The target is the Mor transcription activator domain-containing protein from Eubacteriales.

Target sequence: MSYVRAEDILPKELIESIQQYVSGESIYIPCKEKKIWGSQTKTKQYYEIRNHEICKKHSIGFSIKKLANEYSLSEKSIQRIIRTTIFTDEAAP

Starting minibinder sequence: SDAIVELFKRVLRTSRNPRVHMAALDIIEILYRRLAKTEESRERFREKYGVFFEIFSEFLRELKNQ

Here is the predicted structure of the unmutated complex.
Amino acid sequence: MSYVRAEDILPKELIESIQQYVSGESIYIPCKEKKIWGSQTKTKQYYEIRNHEICKKHSIGFSIKKLANEYSLSEKSIQRIIRTTIFTDEAAP
Amino acid sequence: SDAIVELFKRVLRTSRNPRVHMAALDIIEILYRRLAKTEESRERFREKYGVFFEIFSEFLRELKNQ
């Protein structure tokens, strides 16, 4: 897969802000590697996006209880989502 | 910087593309790991960038209702 240029997909101002911290380097921004064939399922896409948000909020300090309230899920479900998503994305750094 | 915050707010409030929202979350996490080294700076980061998570939550609710 070839890289898409950042200027082709991001606003110029955002690129300039990112360049204050990293420039001239490749950074990994998680995205889906491939679409699932078979025209499912906005429902699966919704839960993938939701779970991604839950994990990112937790990684910057949102508590399990706050996330459970916010997403109307049990604390056990939040914990499972975080554990499962982390194992799936084990190639971080 | 306040310019980054205002840019993120505008992008997230105008875009309905889930990939833009997910990319913004990933960038915010990267910024957190680079900038928020002390507990005090972590709290300031969460206060400054907390509004984005409210916008994300609104977007997710809209997505579910589609």

All structures and binding effects described here are computed predictions, not measurements.

The first variant makes two changes in the binder's third helix: F to Y at position 53 and L to I at position 60. In the starting design, our initial template, F53 rests against the target's K57, I60 and F62, and L60 against its Y46, I49 and R50. The variant is predicted to engage the target less strongly than the template. It yields no reliable model of the complex, so the cost could come from the added hydroxyl, isoleucine's branching near the backbone, or both.

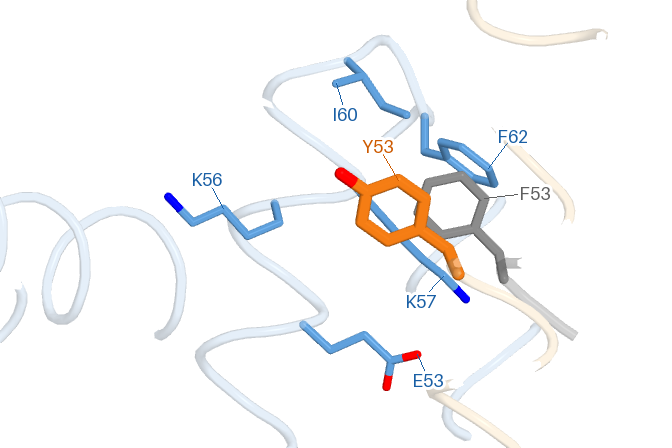
F to Y at position 53, with the old side chain in gray, the new one in orange and target residues, including K57, I60 and F62, in blue. Only one of the repeated predictions is pictured each time, with dashes for its possible hydrogen bonds; the description keeps to bonds found in a majority of the models.

Next, L to Y at position 25 is paired with K to F at position 64. L25, in the second helix, lies against the target's H52, E53 and K56, while K64, in the third, touches its Y46. This variant is expected to bind less tightly than the template. Its placement is too uncertain to read contacts from. One of the bulky rings may fit poorly, but neither is tested alone.

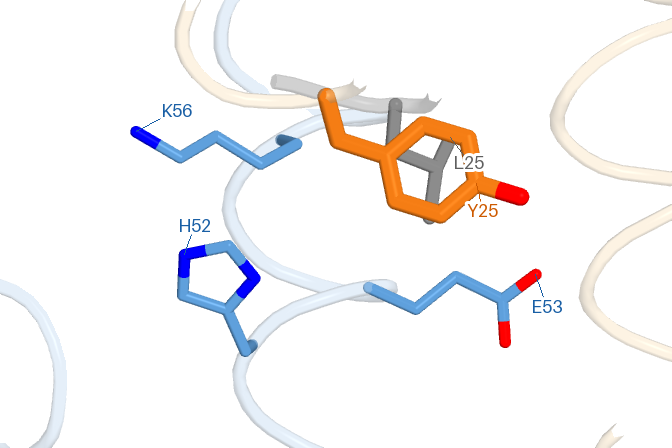
L to Y at position 25, beside the target's H52, E53 and K56.

Changing only K to R at position 64 puts a different positive side chain where lysine meets the target's Y46. This is likely a wash. Arginine's contacts cannot be assigned with confidence, though it seems reasonable that one long, charged residue can stand in for another.

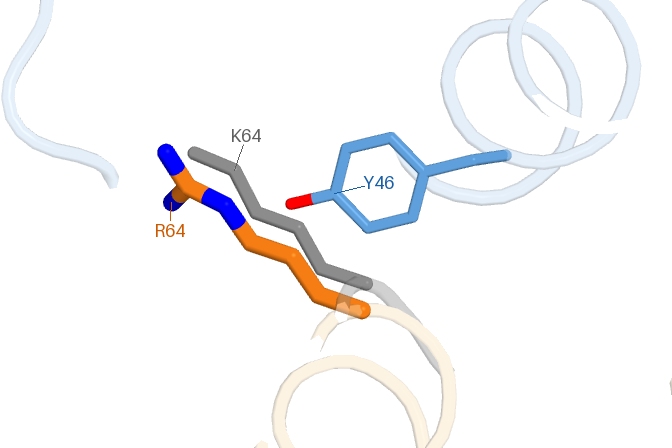
K to R at position 64, beside the target's Y46.

In the binder's second helix, Y32 leans on the target's I60. With Y to R at position 32, the binder is predicted to engage the target less strongly than the template does. No dependable bound structure emerges, but a charged, flexible side chain may be a poorer partner for isoleucine than an aromatic ring.

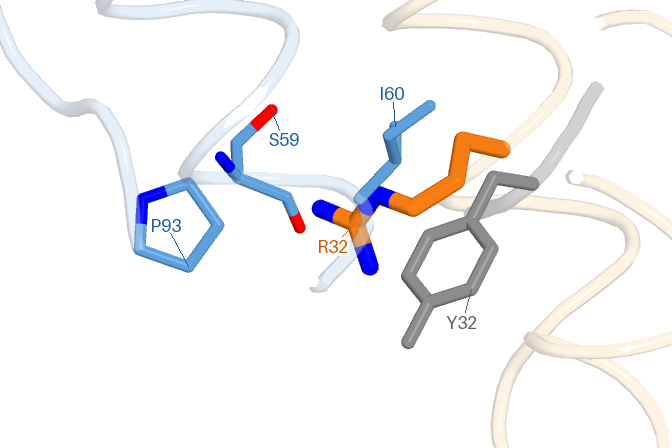
Y to R at position 32, with the target's S59, I60 and P93.

Y to F at position 32 keeps the ring that meets the target's I60 and removes its hydroxyl. This is likely a large improvement, and the variant becomes the template. F32 still touches I60, and contacts appear elsewhere: binder V11 meets target P11, and binder P18 and R19 meet target W37. A more nonpolar ring may help this particular binder settle onto the target, although the unchanged local contact does not explain the size of the gain.

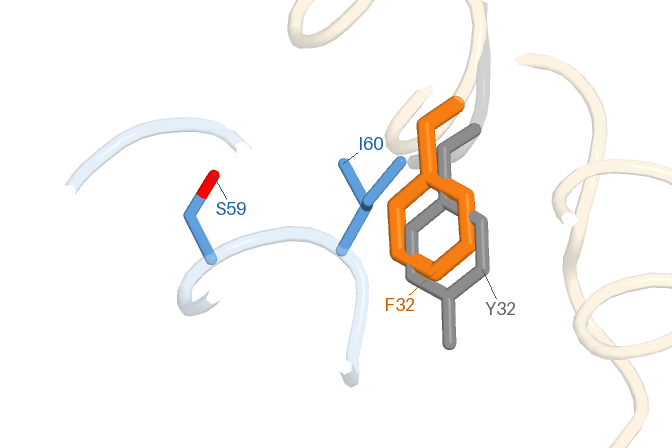
Y to F at position 32, with the target's S59 and I60.

F to L at position 52 alters a third-helix residue that has no lasting contact with the target. The variant is predicted to bind more tightly than the template, so L52 is carried forward alongside F32. The leucine makes no steady contact either, but binder L60 now reaches target Y71, and binder L63 reaches target I49. The effect is probably indirect, perhaps through an adjustment in how the helix sits.

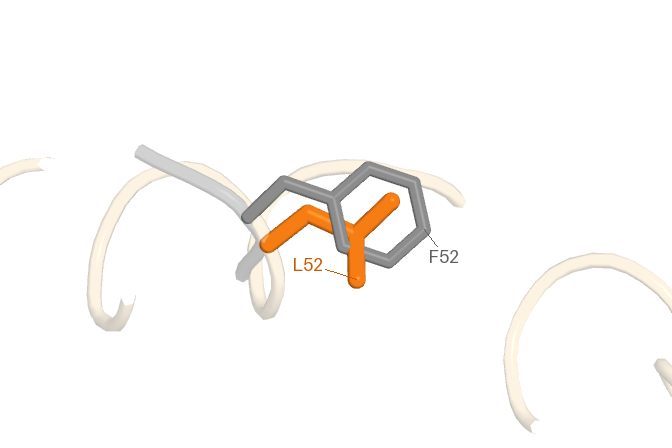
F to L at position 52, with no target residue close enough to show.

With L52 in place, F to Y at position 32 returns the hydroxyl to the ring beside the target's I60. This variant is modelled to engage the target about as strongly as the template, which keeps F32. Y32 still touches I60, and binder R33 gains a hydrogen bond to the backbone of target S59, while the contacts just gained by binder L60 and L63 disappear. Phenylalanine's earlier advantage therefore seems to depend on the surrounding sequence, and is no general rule against tyrosine.

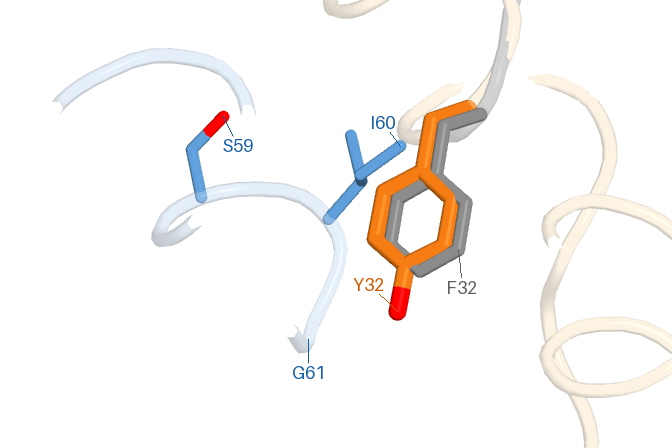
F to Y at position 32, with the target's S59, I60 and G61.

I to Y at position 27 replaces a second-helix residue that nestles against the target's I18 and I29. The variant is expected to bind far less tightly than the template. Y27 finds no steady partner and the binder shifts, with its I4 leaving target I18 and Y21 and its L7 leaving target E13. Tyrosine is probably too large or too polar for this hydrophobic spot, and the disruption extends to the first helix.

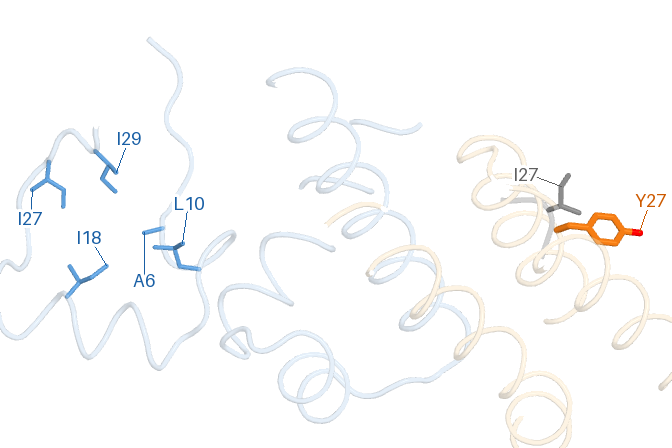
I to Y at binder position 27, among the target's A6, L10, I18, I27 and I29.

Near the end of the third helix, L to E at position 63 puts a charge where leucine touches the target's I49. This is likely a major setback. E63 only grazes the target's K42 and Q45, and distant contacts vanish between binder A23 and target L10 and between binder L31 and target I18. A carboxylate presumably cannot replace leucine's nonpolar packing, even with a lysine nearby.

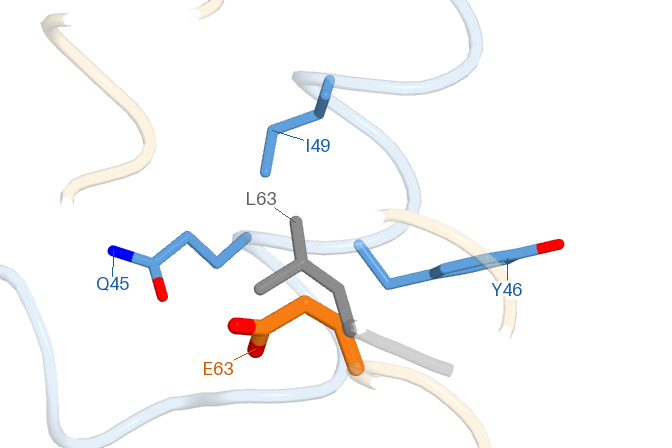
L to E at position 63, with the target's Q45, Y46 and I49.

In the same helix, F to K at position 56 replaces a ring that lies against the target's E53. The variant is predicted to engage the target far less strongly than the template. The new lysine forms a salt bridge with target E70 but also sits close to the positive target K57. Binder F53 gains a contact, while losses include the salt bridge from binder R10 to target E13. Charge repulsion may outweigh the new pairing, a reminder to look at all of a charge's neighbors.

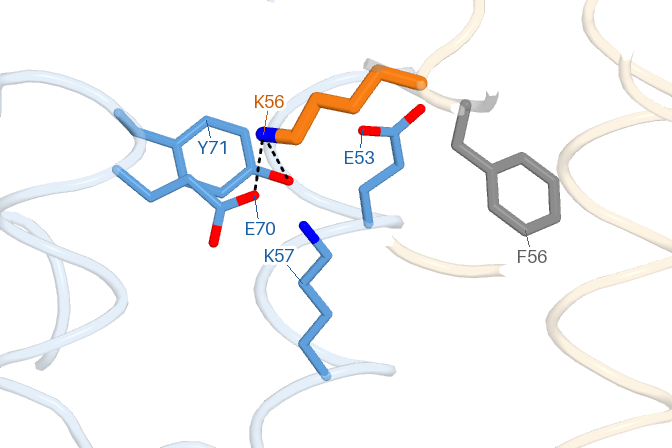
F to K at position 56, with the target's E53, K57, E70 and Y71.

Two changes come together in the second helix: E to Y at position 29 and R to K at position 34. E29 makes a salt bridge with target K56 and a hydrogen bond to target S59, while R34 touches target V22 and pairs with target E25. The variant is expected to bind about as tightly as the template, which stays as it is. Y29 still lies against K56 and S59, and the new lysine against V22, but both salt bridges and the hydrogen bond are gone. Those bonds may add little, or a new hydrogen bond from binder Q66 to target K42 may compensate.

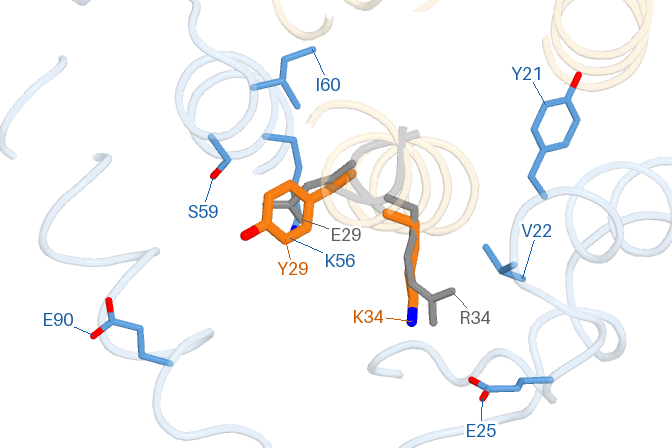
E to Y at position 29 and R to K at position 34, with target residues including V22, E25, K56 and S59.

I to E at position 27 introduces an acid where isoleucine meets the target's I18 and I29. This is likely a large setback. As with tyrosine, the new residue holds no steady contact, the binder moves, and its I4 and L7 lose the same partners. Two very different replacements giving the same result suggest that this site needs a compact, nonpolar side chain.

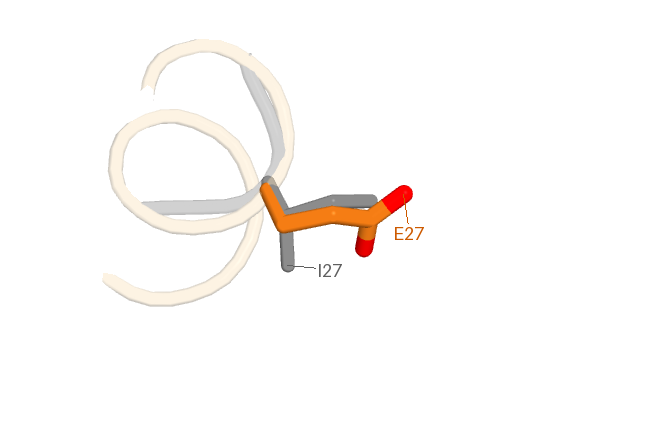
I to E at position 27, with the old binder overlaid on the new pose and no target residue near enough to show.

F to E at position 32 swaps the ring on the target's I60 for an acid. The variant is predicted to engage the target less strongly than the template. E32 still reaches I60, and binder R42 and R46 pick up contacts nearby, but binder L31 parts from target I18 and binder M22 loses its backbone hydrogen bond to target H52. Taken with the arginine result, this suggests that neither charge suits the nonpolar surface of I60.

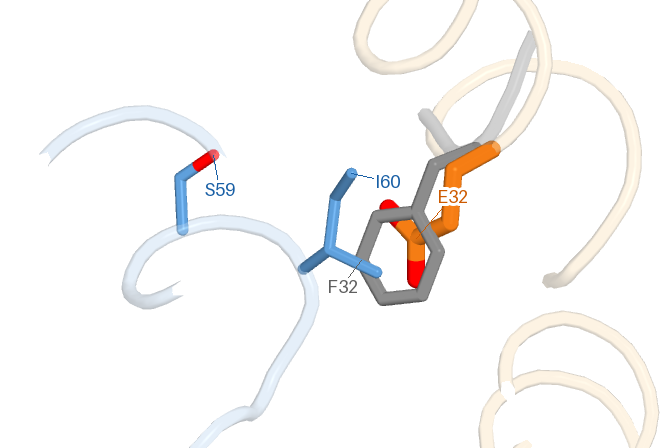
F to E at position 32, with the old binder overlaid on the new pose beside the target's S59 and I60.

F to W at position 53 enlarges a ring that, in the current template, touches the target's K57 and I60. The computed result is a variant that binds about as tightly as the template, so F53 stays. W53 keeps both partners and adds target F62, while binder R46 loses target G61 and binder L60 loses target Y71. There appears to be room for a larger ring, but losses elsewhere may cancel its benefit.

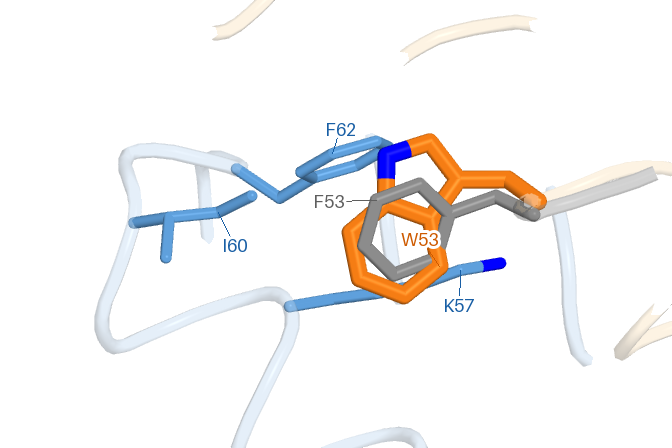
F to W at position 53, with the target's K57, I60 and F62.

In the first helix, L to W at position 7 adds bulk where leucine meets the target's E13 and L14. This is likely a setback. W7 touches the same pair, and binder S1 and I27 gain contacts, but the salt bridge from binder R10 to target E13 is lost, as is the bond from binder M22 to target H52. The large ring may disturb its neighbors without finding a new partner of its own.

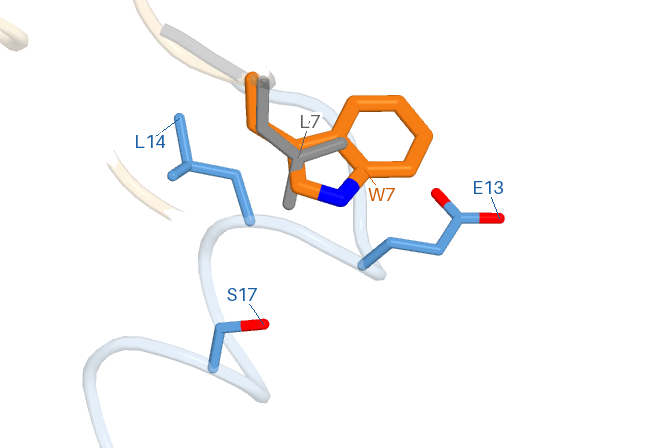
L to W at position 7, with the target's E13, L14 and S17.

E to N at position 29 shortens and neutralizes the side chain that bonds to the target's K56 and S59. The variant is predicted to engage the target about as strongly as the template, and is not carried forward. N29 still touches K56 and hydrogen bonds to S59, without the salt bridge. Together with the variant carrying tyrosine here, this suggests that the negative charge is dispensable.

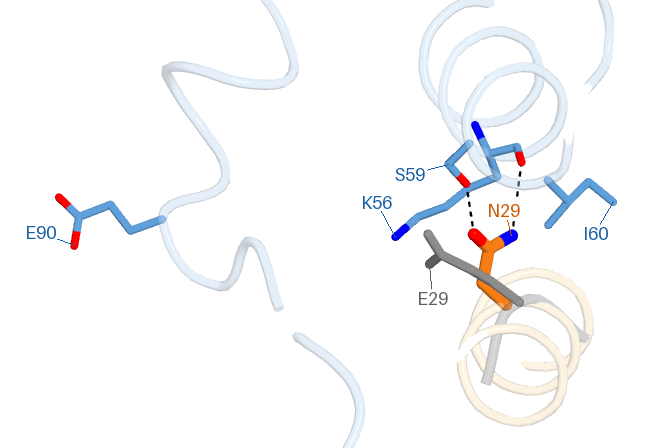
E to N at position 29, with target residues including K56, S59 and I60.

Another variant combines N to D at position 17 with F to N at position 56. N17 sits in a binder loop with no steady target contact, and F56 rests on the target's E53. The variant is expected to bind far more tightly than the template, and takes its place. N56 hydrogen bonds to E53, while D17 still has no steady partner. Binder R19 now lies against target C31 and K34, despite sharing the lysine's charge, and some contacts lapse, including that of binder I27 with target I29. A neutral amide may suit E53 without repelling target K57 as lysine could. However, D17 might also help position nearby R19, so neither change can take the credit alone.

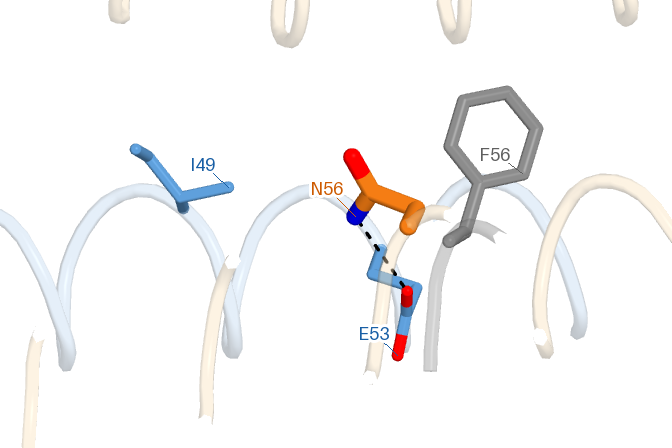
F to N at position 56, with the target's I49 and E53.

In the second helix, A to M at position 24 comes with F to M at position 32. A24 just brushes the target's L10, and F32 sits on its I60. The pair is likely a setback. M24 packs against target L10 and L14, and M32 keeps the contact with I60, but binder F45 loses its own contact with that isoleucine. Losing the ring may loosen this cluster, or M24 may crowd its site; the two effects cannot be separated here.

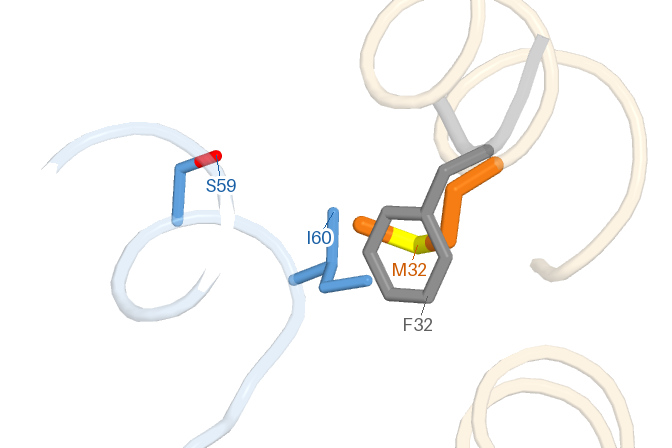
F to M at position 32, with the target's S59 and I60.

The best design of the series carries N to D at position 17, Y to F at position 32, F to L at position 52 and F to N at position 56. It is predicted to bind far better than the starting design, and its interface is modelled with confidence.

Final minibinder sequence: SDAIVELFKRVLRTSRDPRVHMAALDIIEILFRRLAKTEESRERFREKYGVLFEINSEFLRELKNQ

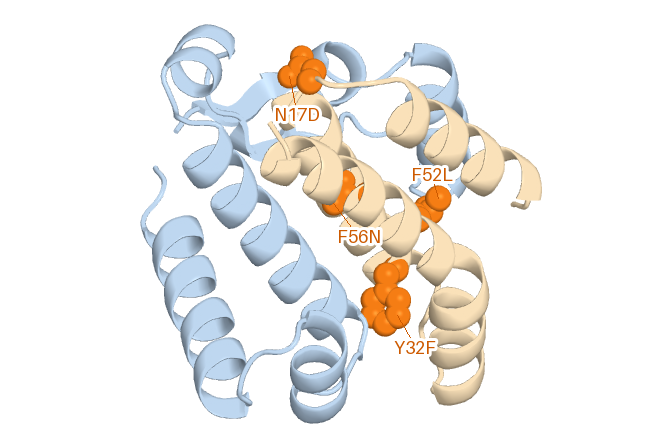
The whole final complex, with the target in pale blue, the binder in pale orange and the side chains that differ from the start as orange spheres.

The predictions favor a binder that covers two surfaces of this target. On one, binder I4, L7, F8, A23, I27 and L31 make largely nonpolar contacts with the stretch from target I9 to Y21. Position 27 appears to need a compact hydrophobic residue such as isoleucine, and position 7 prefers leucine to tryptophan. Binder P18, R19 and M22 gather around target W37, leading to the other surface, the target helix running through Y46 to I60.

Along that helix, the predictions favor an aromatic ring at binder position 32, phenylalanine or tryptophan at 53, and keeping the leucines at 25, 60 and 63, though only 63 among those three is tested alone. Binder D26 bonds to target H52 and K56, while position 29 tolerates losing its charge. Neutral, polar asparagine at 56 is favored in combination with aspartate at 17, and leucine at 52 seems to help indirectly. The changes to avoid are tyrosine or an acid at 27, either charge at 32, an acid at 63, and a positive charge at 56, next to the target's K57.